# Reshaping an antibody against a carboxypeptidase family protein

The surface this antibody Fv covers is mostly loops, mixing aromatic, aliphatic and charged side chains. It belongs to a carboxypeptidase family protein from Alphaproteobacteria, possibly shown here as a single domain. All structures and binding effects are computed, so experiments might tell a different story.

Target: MIRPALVLLLLGLSAGITQAQSPSATISGELSYPSDHIPQDLRICAISLLTREGICTSRKTRRGRVTRYELKVPPGSYHVHATTAEWDGPPAYYSEFVTCGLDIKCPSHKPIAVTVKAGERRDGVHPGDWYAN

Starting binder: VH: QVQLVQSGAEVKKPGASVKVSCKASGYTSSVGLITWVRQAPGQGLEWMGWIALLNGITNYAQRLQGRVTMTTDTSTSTAYMELRSLRSDDTAVYYCARKETIVFGRQEDGDDPWGQGTLVTVSS VL: DIQMTQSPSSLSASVGDRVTITCRASQSIDGYVNWYQQKPGKAPKLLISAYYILQSGVPSRFSGSGSGTDFTLTISSLQPDDFATYYCQQVYNRPRTFGQGTKLEIK

Predicted starting complex, target first:
């Protein structure tokens, strides 16, 4: 049984995959937080809509006032969110509230499905909805 | 452009509670935090916690957990900090401050405005 | 809790002097440091966030630097308006601890 996200040709236990993974896709975006900093432990996850498993990173790239993330994921559909230990509320999703401009007039906090194909680079996925209930 | 105006000074006895208000005036975003900081006479600054304006999510200093409650009233643009079971070492100036937010695509420049401070004196 | 140790606790300087105030964290905090100025009877004012980012309206004679556990506020040429108490604050985790302060007095 393999755990560390490996899909191996060699199958001898309960289940397995016998061929190499398809080329990955890339999801990326800018990070936000309702403060003057991005928490150091902020973790960004793409949650597969099919399997409900997450692919996560805490790696961030800061250039001046902008902090970004990048995730390599298999082709598929995902919800993307951010979490930090100091936030007791729900995860911050890439949601309709984000694309509507983080305005109290926006009626929806519904997470947006991000569907990516092999080799695709999808930018603009901002897990910034810290304002859901 | 945002100004924070706090309620007036208070004198309390040990064991009482105090509730300090912090009203925002001027144009303000609906997102962001109100942070509370206190300063005992002749001492440095102590972070107490914050509250998110839009949804009321709070984050308190561990040593105040159980004694502090922070709330907001969005209809009046007012934040509140209540400290219960007061002791003489709770005597301090209590400040509120608005934290600017980092939003995707663009960080808005501006001051982090602070309220004028509210002196709370706890004496027997 | 992460302790922030400032030094010196006070210093005297003249207009035009270069001043350096340091802050040491009890663990690495990856540059999550704010610097504040406070004058007597007034609320603190944020000068620098993220250890080096100068806030809007703050004169360019103020600068911040550092890494790991060691952070520095520098005033390149003191002006009369700069005599105040200065605080560092870590914003890496909860609670967001302040240093004990550095009082900068006119010589």
């Amino acid at each position: 049984m393999i755990r560390p996200a490996l899909v191996l040709l060699l199958l001898g236990l309960s289940a397995g995959i016998t061929q190499a993974q398809s080329p990955s896709a890339t999801i990326s975006g800018e990070l936000s937080y309702p403060s003057d900093h991005i928490p150091q432990d902020l973790r960004i996850c793409a949650i597969s809509l099919l399997t409900r498993e997450g692919i996560c990173t805490s790696r961030k790239t800061r250039r001046g006032r902008v902090t970004r993330y990048e995730l390599k994921v298999p082709p598929g559909s995902y919800h993307v969110h951010a979490t930090t230990a100091e936030w007791d509320g729900p995860p911050a999703y890439y949601s309709e509230f984000v694309t509507c401009g983080l305005d109290i007039k926006c009626p929806s906090h519904k997470p947006i499905a991000v569907t990516v194909k092999a080799g695709e680079r999808r930018d603009g996925v901002h897990p910034g909805d810290w304002y859901a209930n | 452009q945002v100004q924070l105006v706090q309620s007036g000074a208070e004198v309390k006895k040990p064991g009482a509670s105090v509730k300090v208000s912090c009203k925002a005036s001027g144009y303000t975003s609906s997102v962001g935090l109100i942070t509370w900081v206190r300063q005992a006479p002749g001492q440095g600054l102590e972070w107490m916690g914050w509250i998110a304006l839009l949804n009321g999510i709070t984050n308190y200093a561990q040593r105040l957990q159980g004694r502090v409650t922070m709330t907001t009233d969005t209809s009046t643009s007012t934040a509140y900090m209540e400290l219960r079971s007061l002791r003489s070492d709770d005597t301090a100036v209590y400040y509120c401050a608005r934290k600017e937010t980092i939003v995707f695509g663009r960080q808005e420049d501006g001051d982090d405005p602070w309220g004028q401070g509210t002196l709370v004196t706890v004496s027997s | 809790d992460i302790q922030m140790t400032q030094s010196p606790s006070s210093l005297s300087a003249s207009v035009g002097d270069r001043v350096t105030i340091t802050c040491r964290a009890s663990q690495s905090i990856d540059g999550y440091v704010n610097w504040y100025q406070q004058k007597p009877g007034k609320a603190p004012k944020l000068l620098i966030s993220a250890y080096y980012i100068l806030q809007s309206g703050v004169p360019s004679r103020f600068s911040g630097s550092g890494s790991g556990t060691d952070f520095t506020l520098t005033i390149s040429s003191l002006q009369p308006d700069d005599f105040a108490t200065y605080y560092c604050q870590q914003v890496y985790n909860r609670p967001r601890t302040f240093g004990q302060g550095t009082k900068l007095e006119i010589k």

Numbering is sequential along each chain. Binder residues are marked heavy or light, and all others belong to the target. Each mutant is built on and compared with the incumbent, the best design so far.

## 1. What does heavy G32A/E100Q do?

Prediction: The pair is tolerated, and the incumbent stays. Heavy G32 in CDR-H1 only grazes P34 and Y131, while heavy E100 in CDR-H3 shares a backbone hydrogen bond with D36. Neither replacement keeps a steady contact, but heavy K99 now packs against D36, perhaps compensating.

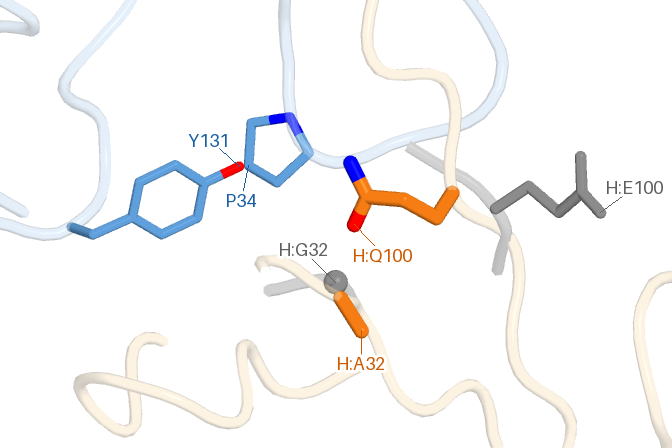
Heavy G32A/E100Q near P34 and Y131, with old side chains gray, new ones orange and target residues blue. In every panel, a dashed line is a polar contact in that particular model; the text counts only contacts that most of the models share.

## 2. How does heavy K99D fare?

Prediction: It is severely damaging and is dropped. The CDR-H3 lysine forms a salt bridge with D36, and the mutant has no reliable docked position. Aspartate likely replaces attraction with repulsion between two acids.

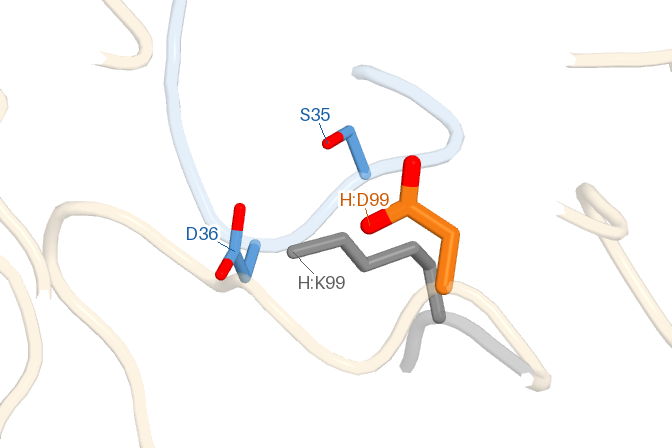
Heavy K99D, overlaid on the incumbent's pose, near S35 and D36.

## 3. What follows from heavy F104L/G105K?

Prediction: The modelled interaction is about unchanged, so neither substitution is kept. In CDR-H3, phenylalanine rests against V98, L102 and H126, whereas leucine retains only H126. Lysine loses the glycine's faint touch on E30. New packing between heavy V31 and L102 may offset these losses.

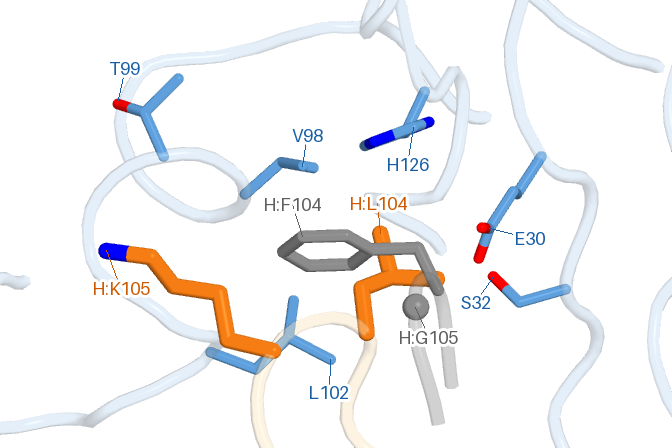
Heavy F104L/G105K with E30, V98, L102 and H126.

## 4. What is the effect of heavy D109P?

Prediction: The modelled interaction gets stronger, making this mutant the incumbent. The aspartate's salt bridge to R65 gives way to proline packing against that arginine, and neighboring heavy E108 takes up the bridge. Proline may also stiffen CDR-H3 while the charge pairing survives.

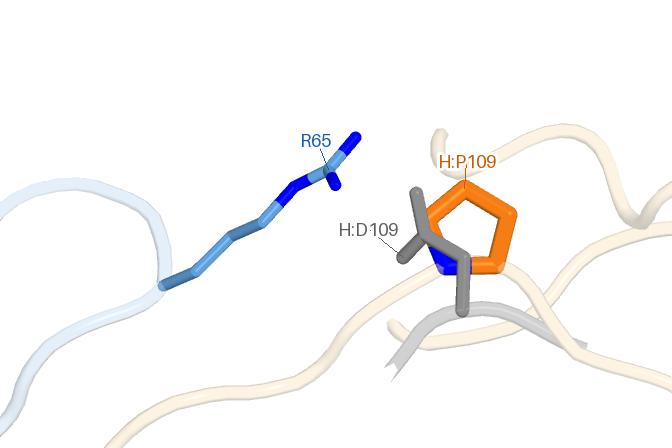
Heavy D109P beside R65.

## 5. Does light Y52P matter?

Prediction: The effect is neutral, and the incumbent stands. This CDR-L2 tyrosine merely brushes G64 and R65, so proline, with no steady contact, probably gives up little. Light Y51 gains packing on R62, while heavy V31 loses F97 and light V91 loses D36.

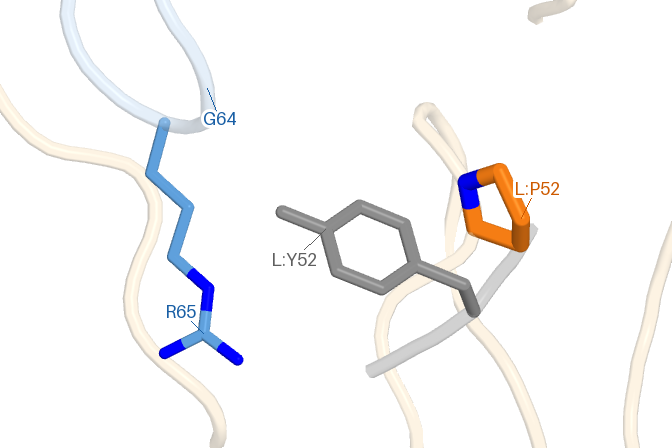
Light Y52P near G64 and R65.

## 6. What happens with heavy I57V?

Prediction: It boosts binding and is carried forward. Both side chains lie against W87 and G89 from CDR-H2, so the local contacts do not explain the gain. Heavy V31 acquires a backbone hydrogen bond to Y131, possibly because the shorter valine lets the loops settle differently.

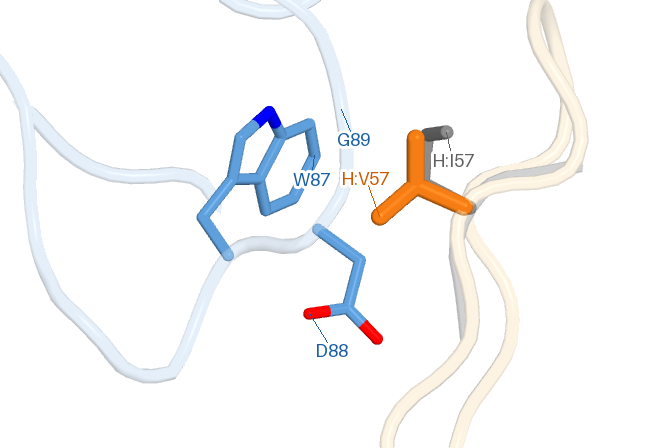
Heavy I57V with W87, D88 and G89.

## 7. What comes of heavy S29D/T58V?

Prediction: Binding is essentially unchanged, and the pair is left behind. In CDR-H1, serine has no steady contact and aspartate just reaches I104. In CDR-H2, threonine and valine alike skim D88. Both positions seem too peripheral to contribute much.

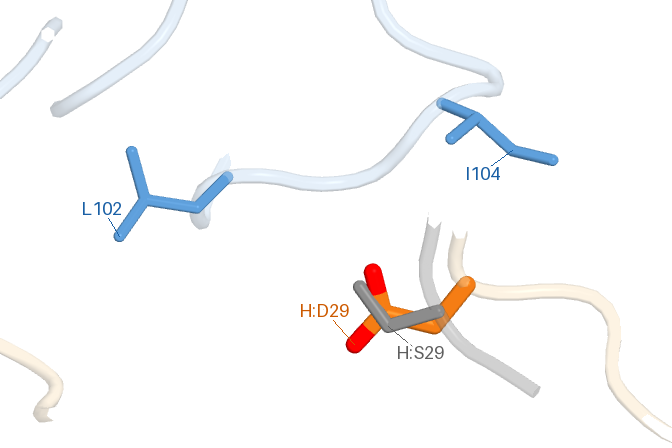
Heavy S29D near L102 and I104.

## 8. How does heavy A52G affect the complex?

Prediction: The calculation strongly disfavors it, so alanine stays. Its methyl group lightly touches W87, a contact glycine loses. That alone hardly explains so large a penalty, and glycine's flexibility may also unsettle CDR-H2.

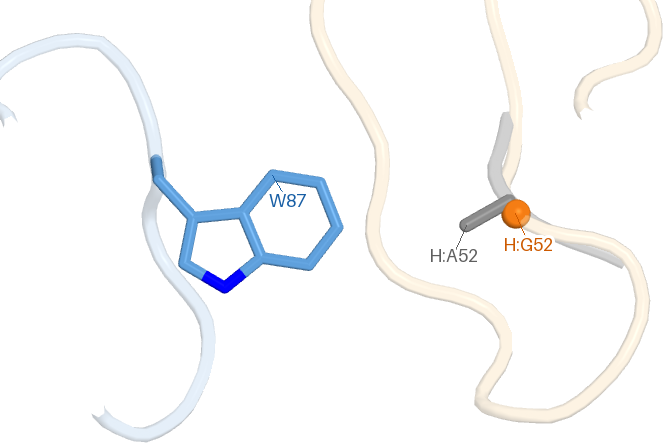
Heavy A52G beside W87.

## 9. What about heavy T101P/light I53Y?

Prediction: The pair is advantageous and becomes the incumbent. In CDR-H3, threonine's marginal contact with Y131 becomes proline packing on P34. In CDR-L2, isoleucine only leans on R65, while tyrosine packs against G64 and R65 and hydrogen-bonds to R62 and the G64 backbone.

Heavy L33 and heavy E100 gain backbone bonds to P34 and D36 respectively, and heavy W50 reaches E86, though a few other contacts lapse. Closer seating on the target's loops may explain the gain, but neither substitution can be credited alone.

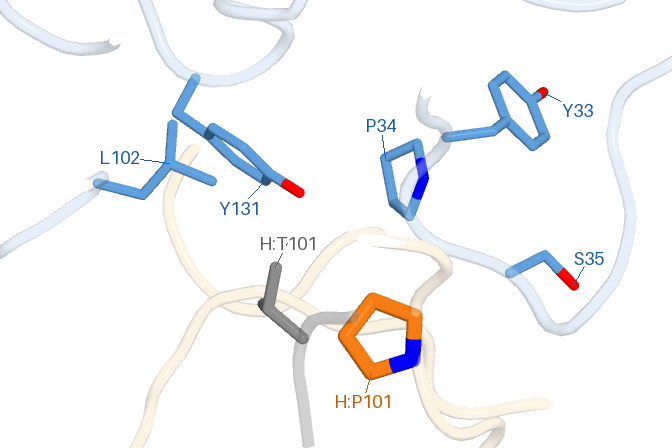
Heavy T101P with Y33, P34, S35 and Y131.

## 10. Where does heavy A52L/light V91T lead?

Prediction: The effect is negative, and both are discarded. Leucine extends alanine's W87 contact to P34 and Y131. Threonine in CDR-L3 keeps valine's backbone bond to H37 but packs on D36 instead of H37. The light chain gains contacts with R62 and R65, yet the heavy L33, W50 and E100 contacts gained in mutant 9 vanish. Leucine may be crowding the interface, though threonine could share the blame.

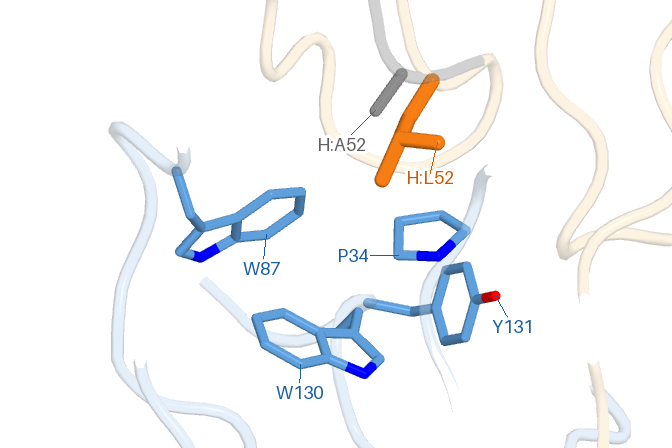
Heavy A52L among P34, W87, W130 and Y131.

## 11. What does heavy F104P/E108Y change?

Prediction: It diminishes binding, leaving the incumbent in place. Proline touches E30 and H126, as phenylalanine does here, and tyrosine packs on R65, which glutamate now only grazes. Despite some new contacts, the same three gains from mutant 9 disappear. A reshaped CDR-H3 or the lost negative charge near R65 could be responsible.

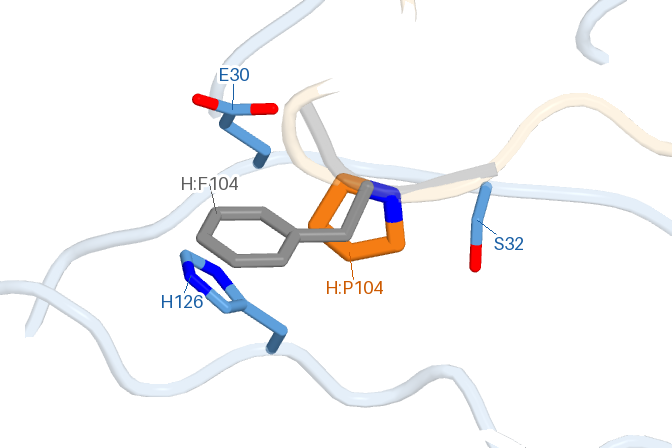
Heavy F104P with E30, S32 and H126.

## 12. How does heavy V31L/light R96K perform?

Prediction: The calculation favors the pair, which becomes the incumbent. In CDR-H1, valine packs on Y131, while the longer leucine also reaches L102 and makes a backbone hydrogen bond to Y131. In CDR-L3, lysine preserves arginine's salt bridge with E86. Fuller hydrophobic coverage is a plausible cause, although the substitutions are not tested separately.

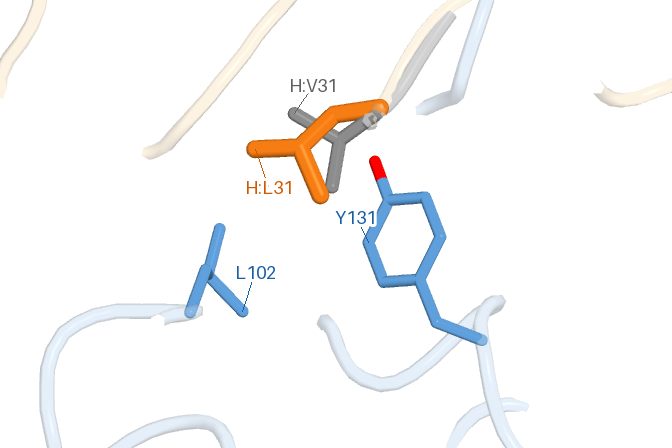
Heavy V31L with L102 and Y131.

## 13. What results from light Y53E?

Prediction: It is tolerated without gain, so tyrosine remains. Glutamate gives up tyrosine's packing and hydrogen bond at G64, still lies against R65, and forms salt bridges with R62 and R65. Charge pairing and aromatic packing appear to suit this basic patch about equally.

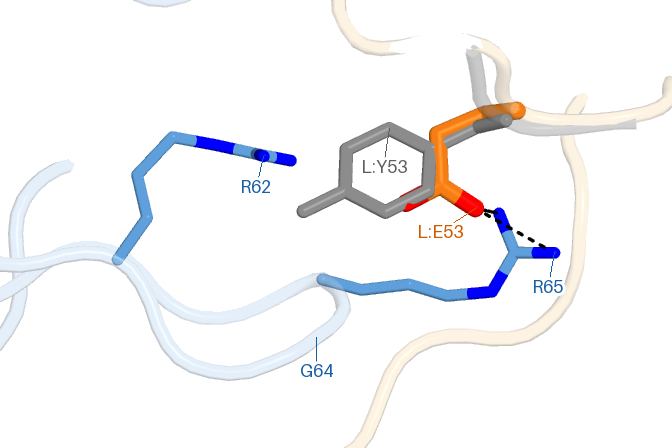
Light Y53E with R62, G64 and R65.

## 14. What is the outcome of heavy A52L/light Y92P?

Prediction: The modelled interaction gets weaker, and the incumbent is retained. Leucine again adds P34 and Y131 to the W87 contact. In CDR-L3, proline packs on Q40 as tyrosine does, but hydrogen-bonds backbone to backbone. Light S28 and light D30 also bond to Q40, yet light Y32 loses its packing on P39 and its bonds to the I38 and Q40 backbone. Both mutants containing heavy A52L lose ground, which casts suspicion on leucine without isolating it.

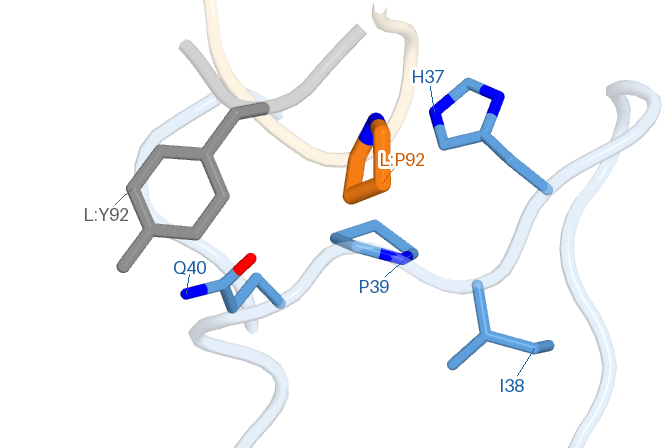
Light Y92P with H37, I38, P39 and Q40.

## 15. What does light N93Q bring?

Prediction: The effect is neutral, and it is not adopted. The CDR-L3 asparagine hydrogen-bonds to Q40, whereas glutamine makes no steady contact. Heavy D112 also comes close to the like-charged D36. Neither change appears to cost much.

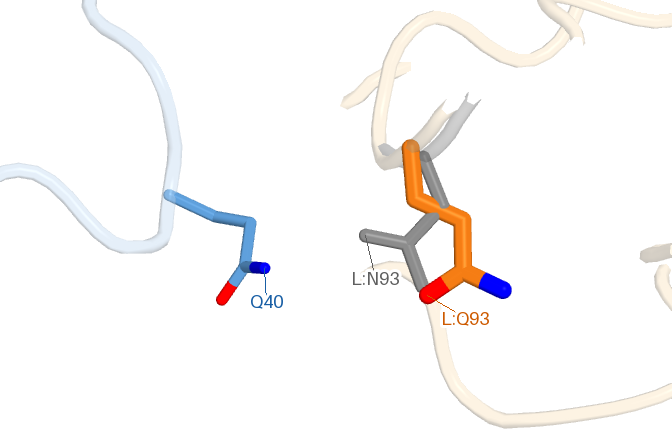
Light N93Q beside Q40.

## What does this target want from a binder?

The best design is mutant 12, combining heavy V31L/I57V/T101P/D109P with light I53Y/R96K. It is predicted to bind far better than the starting antibody, with a confidently modelled interface.

Final binder: VH: QVQLVQSGAEVKKPGASVKVSCKASGYTSSLGLITWVRQAPGQGLEWMGWIALLNGVTNYAQRLQGRVTMTTDTSTSTAYMELRSLRSDDTAVYYCARKEPIVFGRQEPGDDPWGQGTLVTVSS VL: DIQMTQSPSSLSASVGDRVTITCRASQSIDGYVNWYQQKPGKAPKLLISAYYYLQSGVPSRFSGSGSGTDFTLTISSLQPDDFATYYCQQVYNRPKTFGQGTKLEIK

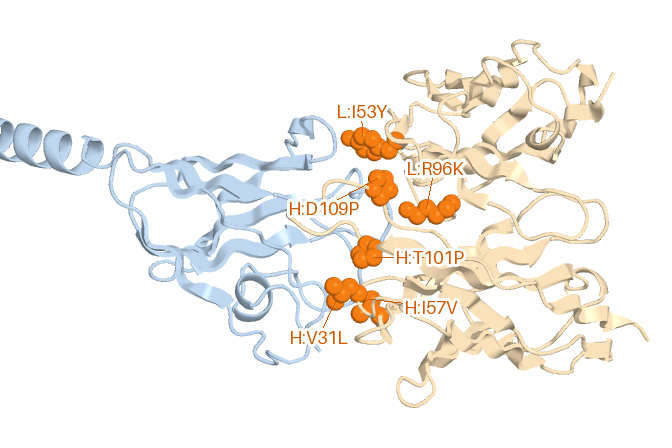
The final complex, with the target pale blue, the binder pale orange and side chains that differ from the start as orange spheres.

The predictions favor positive charges facing the target's acids: lysine at heavy 99 for D36, and lysine or arginine at light 96 for E86. Around R62 and R65, they favor proline at heavy 109 and either tyrosine or glutamate at light 53.

They also favor close hydrophobic packing. Heavy W50, A52 and V57 meet W87, with alanine the preferred size among those tried at heavy 52. Heavy L31 and L54 cover Y131, and heavy L33 and P101 cover P34. Heavy I102 bonds to the Y33 and S35 backbone, while light Y32 lines H37 through Q40, though neither is varied here.

The clearest things to avoid, by these calculations, are aspartate at heavy 99 and glycine at heavy 52. Heavy A52L, heavy F104P/E108Y, light V91T and light Y92P warrant caution, since they appear only in disfavored pairs. Extra contacts at one position are a poor guide when backbone hydrogen bonds are lost elsewhere.